User: How does a binder cover a greasy patch of methionines and leucines when the rim around it carries both positive and negative charges? That is the problem at this mostly helical site on an Hpt domain-containing protein from a Planctomycetales bacterium.

The target: MSPPATPIDLDNALNRLGSRVKLLRDMMDMFLEDNQPMLAEIEQAYRNRDAEAMSRTAHSLKSLVGVFDATECMAAALAVEQYGNECDFEAAENGIKVLKAKIALLVEVIETEREKFAVD

The starting design, a 72-residue minibinder: HLTEEEIRSILANKTMPELEVVFDIINPLSAKIRKLEEEGKEGSEEAIALRKERAIYKKQYRELVVILWPNL

Computed backbone of the complex, before any changes:
Amino acid sequence: MSPPATPIDLDNALNRLGSRVKLLRDMMDMFLEDNQPMLAEIEQAYRNRDAEAMSRTAHSLKSLVGVFDATECMAAALAVEQYGNECDFEAAENGIKVLKAKIALLVEVIETEREKFAVD
Amino acid sequence: HLTEEEIRSILANKTMPELEVVFDIINPLSAKIRKLEEEGKEGSEEAIALRKERAIYKKQYRELVVILWPNL
């Protein structure tokens, strides 16, 4: 069995959700739908030099991916949040590129793992 | 005396149903939006209004996640 493209822990996620399989599936579906719009919000905040909006959205994304224990995405989102807190838009440019790359890997993993949690 | 773990469990049991209710609202809205998109009506006034309504509940979902797991 090949290692996943980025680490996650869906057993711990399910435990965190009180074994609510449908809820886990709904949250995975929401991430798959929302990850690109949220990244676009972060990019827009960066373009507008809106540090508060950039930090707020990065923080929210960190929490959402944290449900899956997606530690690489969490670290990348935390970095963008911190750059917003510091108003460090030079560092934020690369931080957002890294975050986008990590989210793309997580999308691939979640798409694969979601099939294991079919409801219906 | 309740431990921190026991307190977190009680809060999760109170808040987890709210998260499920939010998805019970979002999912039918998403289904209606998807149908309009399949019909080529993604720019219609109806689709715009549904997306605006869904965005309110998506924001609520994001807030509930932070409340449930503040250390993530």

Model: The design lays two helices across the site. Its M16, L19, F23, I26, Y61, V65 and W69 meet nonpolar surface, while E20, R54, K58 and R62 pair with opposite charges. All structures and binding effects here are computed predictions, not experimental findings. Each mutant is compared with the parent sequence, meaning the best design so far.

User: Does predicted binding survive M16I/F23W intact?

Model: No, it is predicted to weaken sharply, and the pair is dropped. I16 keeps the methionine's partners. W23 gains a hydrogen bond to target D26 but leaves target L23 and M27, and binder L19, I26 and N27 lose contacts too. The larger ring may fit poorly, though neither substitution is tested alone.

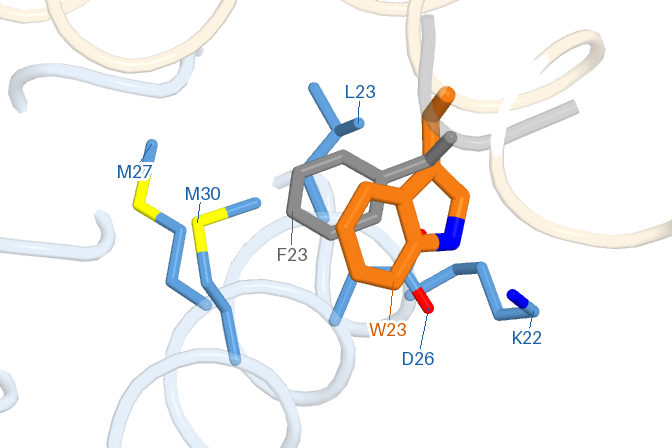
F23W beside target K22, L23, D26, M27 and M30, with the old side chain gray, the new one orange and target residues blue. Each close-up shows one of several predicted models, with close polar atoms joined by dashes; the text goes by what most predictions agree on, which may be fewer bonds.

User: How does M16L/W69F alter the way the binder recognises the target?

Model: Predicted recognition is about the same, so the parent sequence stays. F69 covers target R16, L17 and V67 as tryptophan does. L16 lets go of target L23, and binder R62 loses its salt bridge to target E41, at little apparent net cost.

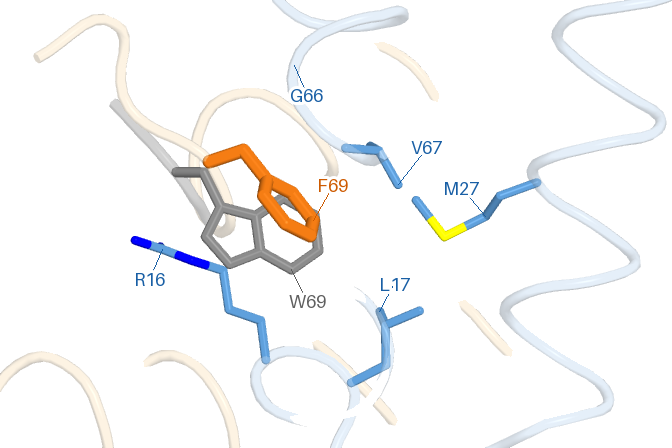
W69F beside target R16, L17 and V67.

User: Which direction does the modelled affinity move with N13Q/W69H?

Model: Upward in the prediction, and this mutant becomes the parent sequence. Position 13 has no steady contact before or after. The smaller, more polar H69 trades target R16, L17 and V67 for S63 and G66. Binder L72 reaches target L17, and binder D24 pairs with target K22, although a few packing contacts disappear. Histidine may suit that more polar spot, but the credit belongs to the pair.

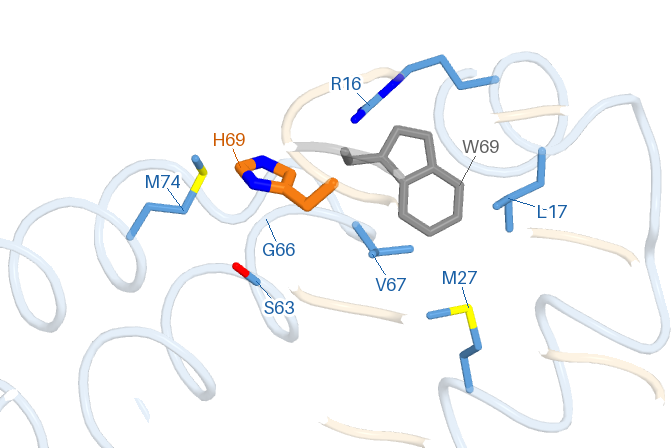
W69H beside target R16, L17, S63, G66 and V67.

User: Could you check whether A47G gives the target a stronger predicted partner than the parent sequence?

Model: No, the prediction is an equivalent one, and it is not kept. Neither residue at this second-helix position steadily touches the target, and binder H69 merely adds a contact with target V67.

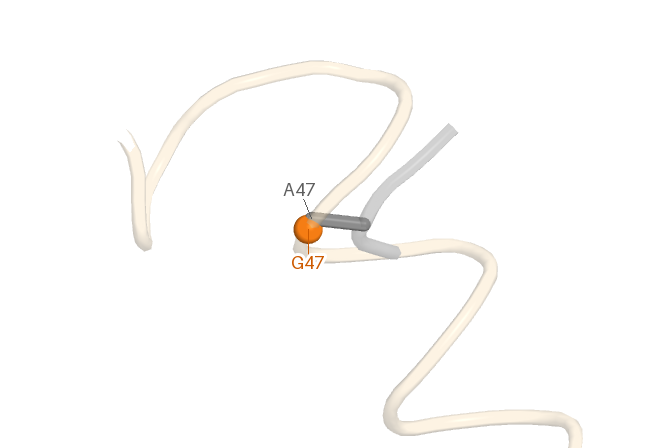
A47G, with no target residue close enough to draw.

User: Does modelled binding survive F23L/D24Q?

Model: Yes, it is predicted to stay roughly intact, and the parent sequence stands. The new leucine holds target D26 and M30 but misses target L23 and M27, and Q24 gives up the salt bridge to target K22. New contacts, including binder L19 against target M27, may compensate.

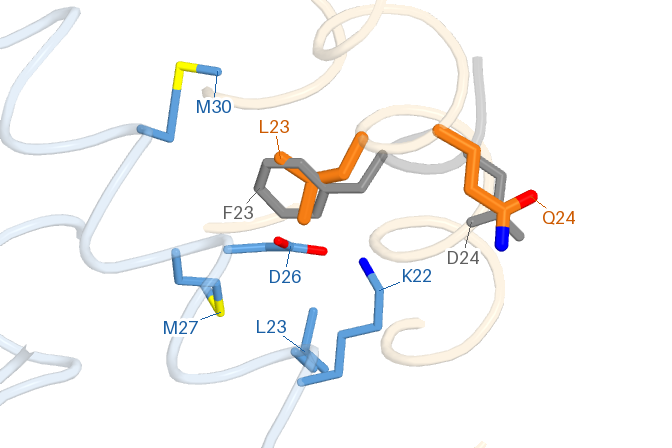
F23L/D24Q beside target K22, L23, D26, M27 and M30.

User: What does R54E/K58G do to recognition?

Model: Predicted recognition worsens greatly, and the pair is dropped. In the parent sequence, both second-helix residues form salt bridges with target E33, and K58 also rests on target M30. The mutant cannot be placed reliably, so its contacts are unknown. Removing two positive charges and adding a negative one beside an acidic patch is a likely cause, and glycine may also loosen the helix.

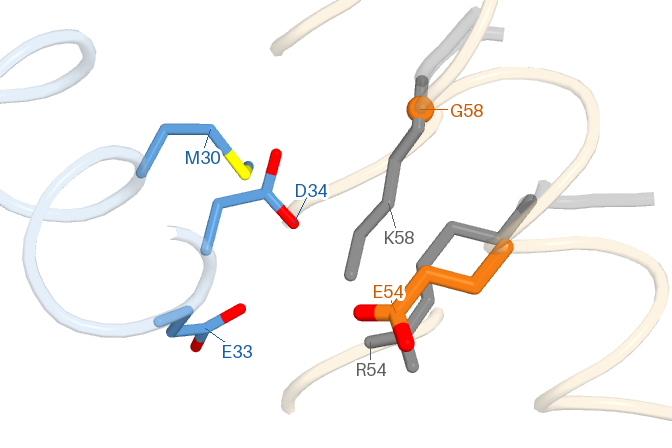
R54E/K58G with target M30, E33 and D34.

User: Which way does I26W move the expected affinity?

Model: Downward in the model, so I26 stays. Tryptophan keeps this first-helix position's contact with target M30 and extends to target D34, but binder K58 loses target M30 and E33, and binder D24 loses its salt bridge. The bulky ring seems to displace a useful neighbour.

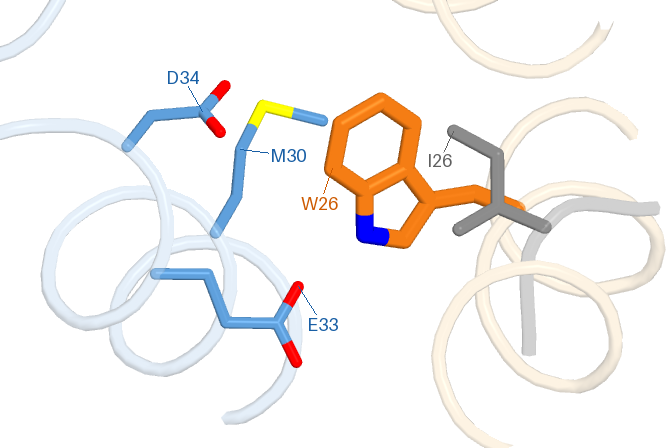
I26W beside target M30, E33 and D34.

User: Is P17D predicted to give the target a stronger partner?

Model: Yes, a stronger predicted partner, which becomes the parent sequence. Proline only grazes target R20, whereas aspartate forms a salt bridge with it. Binder Q13 now hydrogen bonds to the same arginine, and binder E20 lies against it. Arginine can engage several oxygens at once, which plausibly explains the gain. Removing proline may also help the first helix.

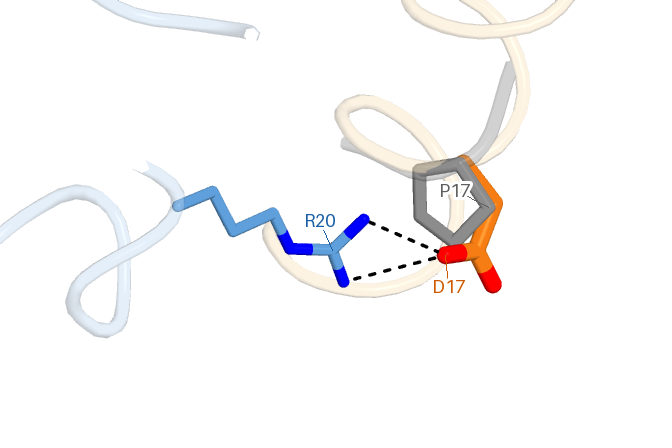
P17D beside target R20.

User: Does computed binding come through E37K/A47G intact?

Model: Yes, intact but no better in the prediction, so neither is kept. Both positions lack steady target contacts before and after, and binder K58 simply picks up target D34.

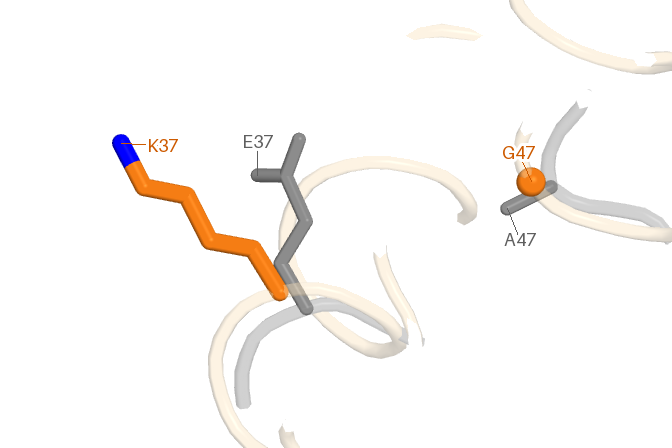
E37K/A47G, with no target residue near enough to show.

User: How does P70S affect recognition?

Model: Predicted recognition is essentially unchanged, and P70 stays. Neither residue holds the target from this end of the second helix. Nearby, binder L68 gains target M27 while binder L72 loses target L17 and V67.

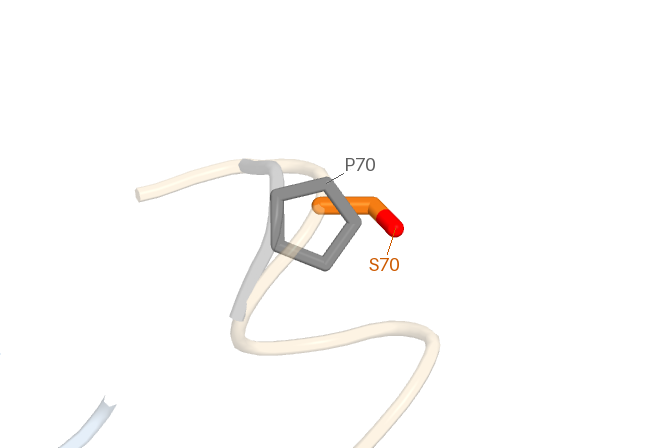
P70S, with no target residue within drawing range.

User: Where does the modelled affinity go with E37K alone?

Model: Nowhere; the prediction stays put, as does the parent sequence. Neither side chain has a steady partner on the target, so the charge reversal is probably too remote to matter.

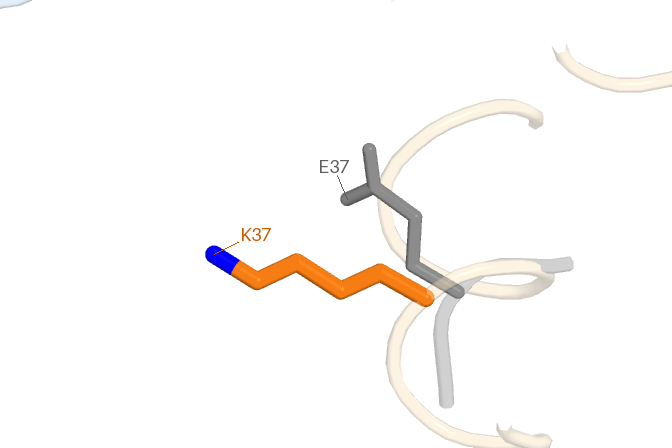
E37K, with no target residue close enough to appear.

User: Could you check whether H69Q makes a stronger predicted partner?

Model: No, a comparable one by prediction, so H69 stays. Glutamine keeps target S63 and G66 and adds V67, suggesting that this spot does not require a ring.

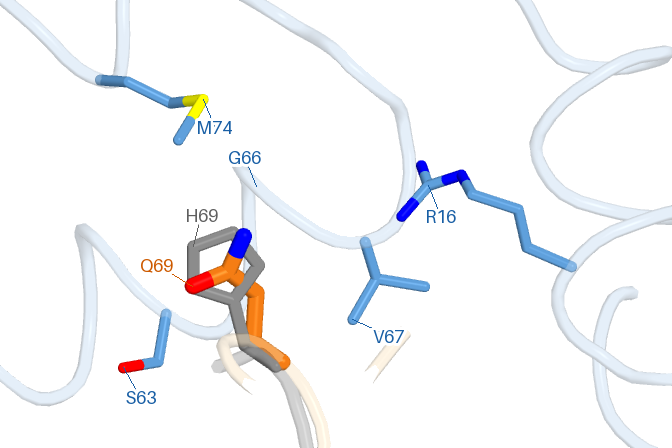
H69Q beside target S63, G66 and V67.

User: Is binding expected to survive R54K/V65L?

Model: Yes, it is expected to hold about level, and the parent sequence stands. Lysine preserves the salt bridge to target E33, so charge may matter more than shape at 54. L65 keeps target L64 but loses S63, and binder Y61 slips off target L64.

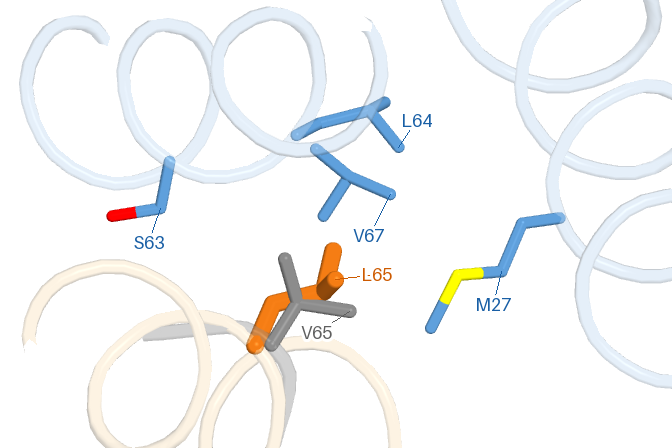
V65L beside target M27, S63, L64 and V67.

User: How does F23Q/L72I change recognition?

Model: Predicted recognition hardly changes, and the pair is not kept. Q23 retains only target D26, and the terminal I72 only target R16. Binder S30 gains a hydrogen bond to target E33 and binder V65 reaches target M27, but the contacts do not fully explain why losing so much packing is tolerated.

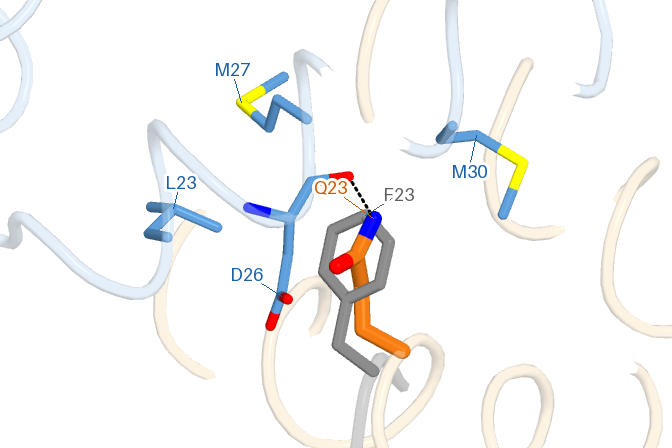
F23Q beside target L23, D26, M27 and M30.

User: In which direction does V66W/L68W shift the computed affinity?

Model: The prediction moves downward, so both are dropped. V66 lies against target H59 and S60, whereas W66 hydrogen bonds to H59 and loses S60. W68 turns a glancing position into one that presses on target R16, L17 and V67, while binder L72 loses the latter two. The large rings may be competing for surface that is already covered.

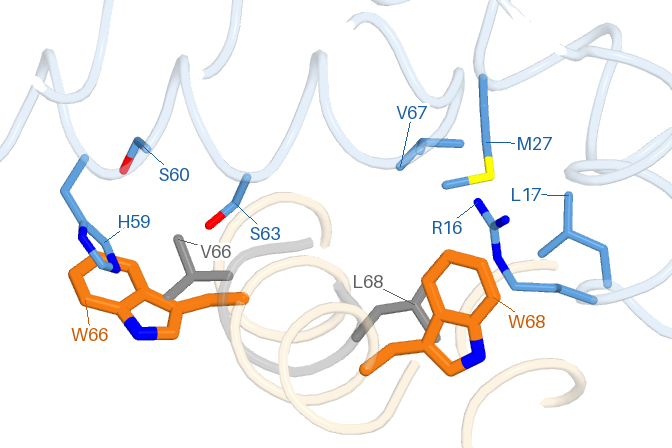
V66W/L68W beside target R16, L17, H59, S60 and V67.

User: Does K58R/V66P offer the target a stronger partner in the model?

Model: No, a weaker predicted one, and the parent sequence stands. R58 keeps the salt bridge to target E33 and adds one to D34, but leaves M30. P66 moves from target H59 and S60 to S63, and binder V65 and L72 lose contacts. Proline lacks the backbone hydrogen that a helix uses and may distort this one, though its effect is not isolated.

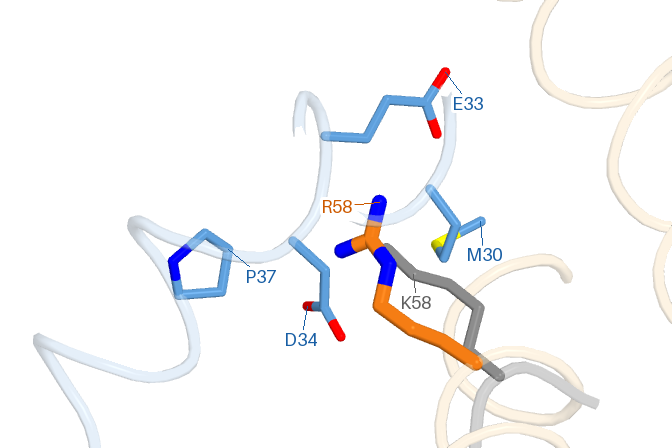
K58R beside target M30, E33, D34 and P37.

User: Does predicted binding withstand Q13N/E37K?

Model: Yes, it is predicted to be about the same, so neither is adopted. The shorter N13 still hydrogen bonds to target R20 and adds a backbone hydrogen bond with it. Position 37 again finds no steady partner.

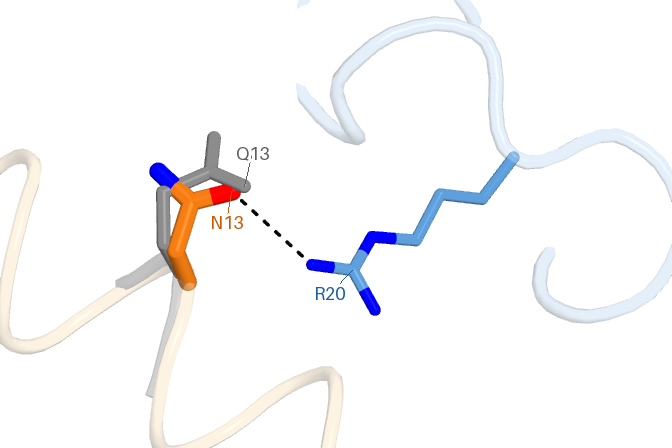
Q13N beside target R20.

User: How does recognition respond to D24T?

Model: Modelled recognition is much the same, and D24 stays. Threonine forfeits the salt bridge to target K22, as glutamine does in F23L/D24Q, which suggests that this pairing contributes little.

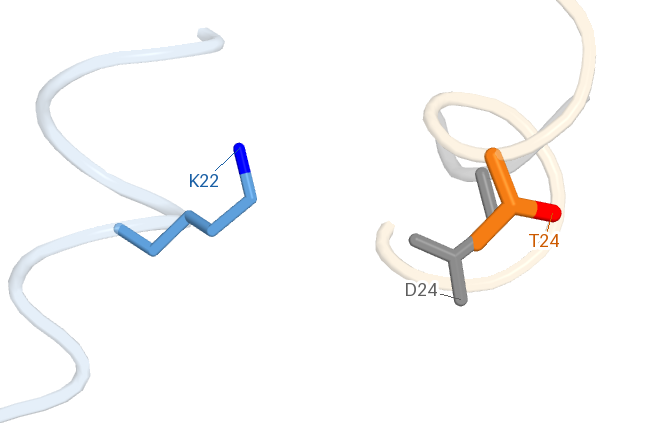
D24T beside target K22.

User: Which way does the predicted affinity move with Q13M/F23D?

Model: Steeply downward in the prediction, and the pair is dropped. M13 loses the hydrogen bond to target R20. D23 pairs with target K22 but abandons target L23, M27 and M30 and sits against the like-charged target D26. Second-helix contacts are lost as well. Since neutral glutamine at 23 sheds the same packing and is tolerated, repulsion is a plausible cause, though Q13M may contribute.

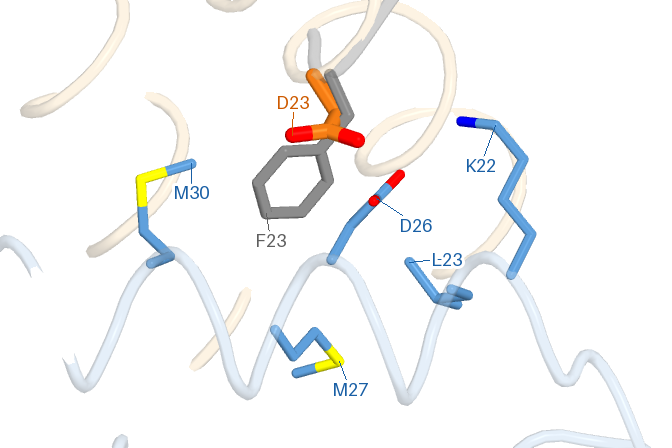
F23D beside target K22, L23, D26, M27 and M30.

User: Which design comes out best overall?

Model: The starting design with N13Q/P17D/W69H. It is predicted to bind better than the start, and its interface is modelled with confidence.

Its sequence: HLTEEEIRSILAQKTMDELEVVFDIINPLSAKIRKLEEEGKEGSEEAIALRKERAIYKKQYRELVVILHPNL

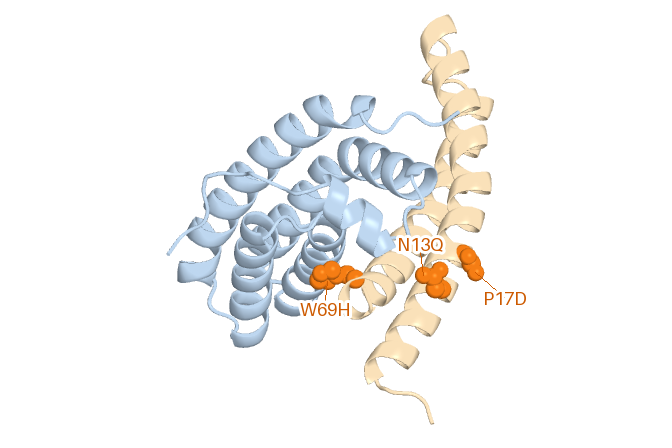
The whole final complex, with the target pale blue, the binder pale orange and the side chains that differ from the start as orange spheres.

User: What does this target want from a binder?

Model: The predictions favor matching the charges on the rim. Target R20 suits acidic side chains at binder 17 and 20, with an amide at 13, and P17D is the only gain traced to a single substitution. Target E33, D34 and E41 suit positive side chains at binder 54, 58 and 62, with lysine or arginine serving at 54.

Between these, the predictions favor nonpolar cover from binder M16, F23, I26, Y61 and V65, extended by V66 and L72. Position 23 also accepts leucine or glutamine in the pairs tried. At 69, histidine or glutamine fits against target S63 and G66. The changes tried at binder 24, 37, 47 and 70 matter little.

The predictions disfavor tryptophan at 26. From paired substitutions only, they also argue against tryptophan at 23, 66 or 68, proline at 66, a negative charge at 23 beside target D26, and stripping the positive charges that face target E33.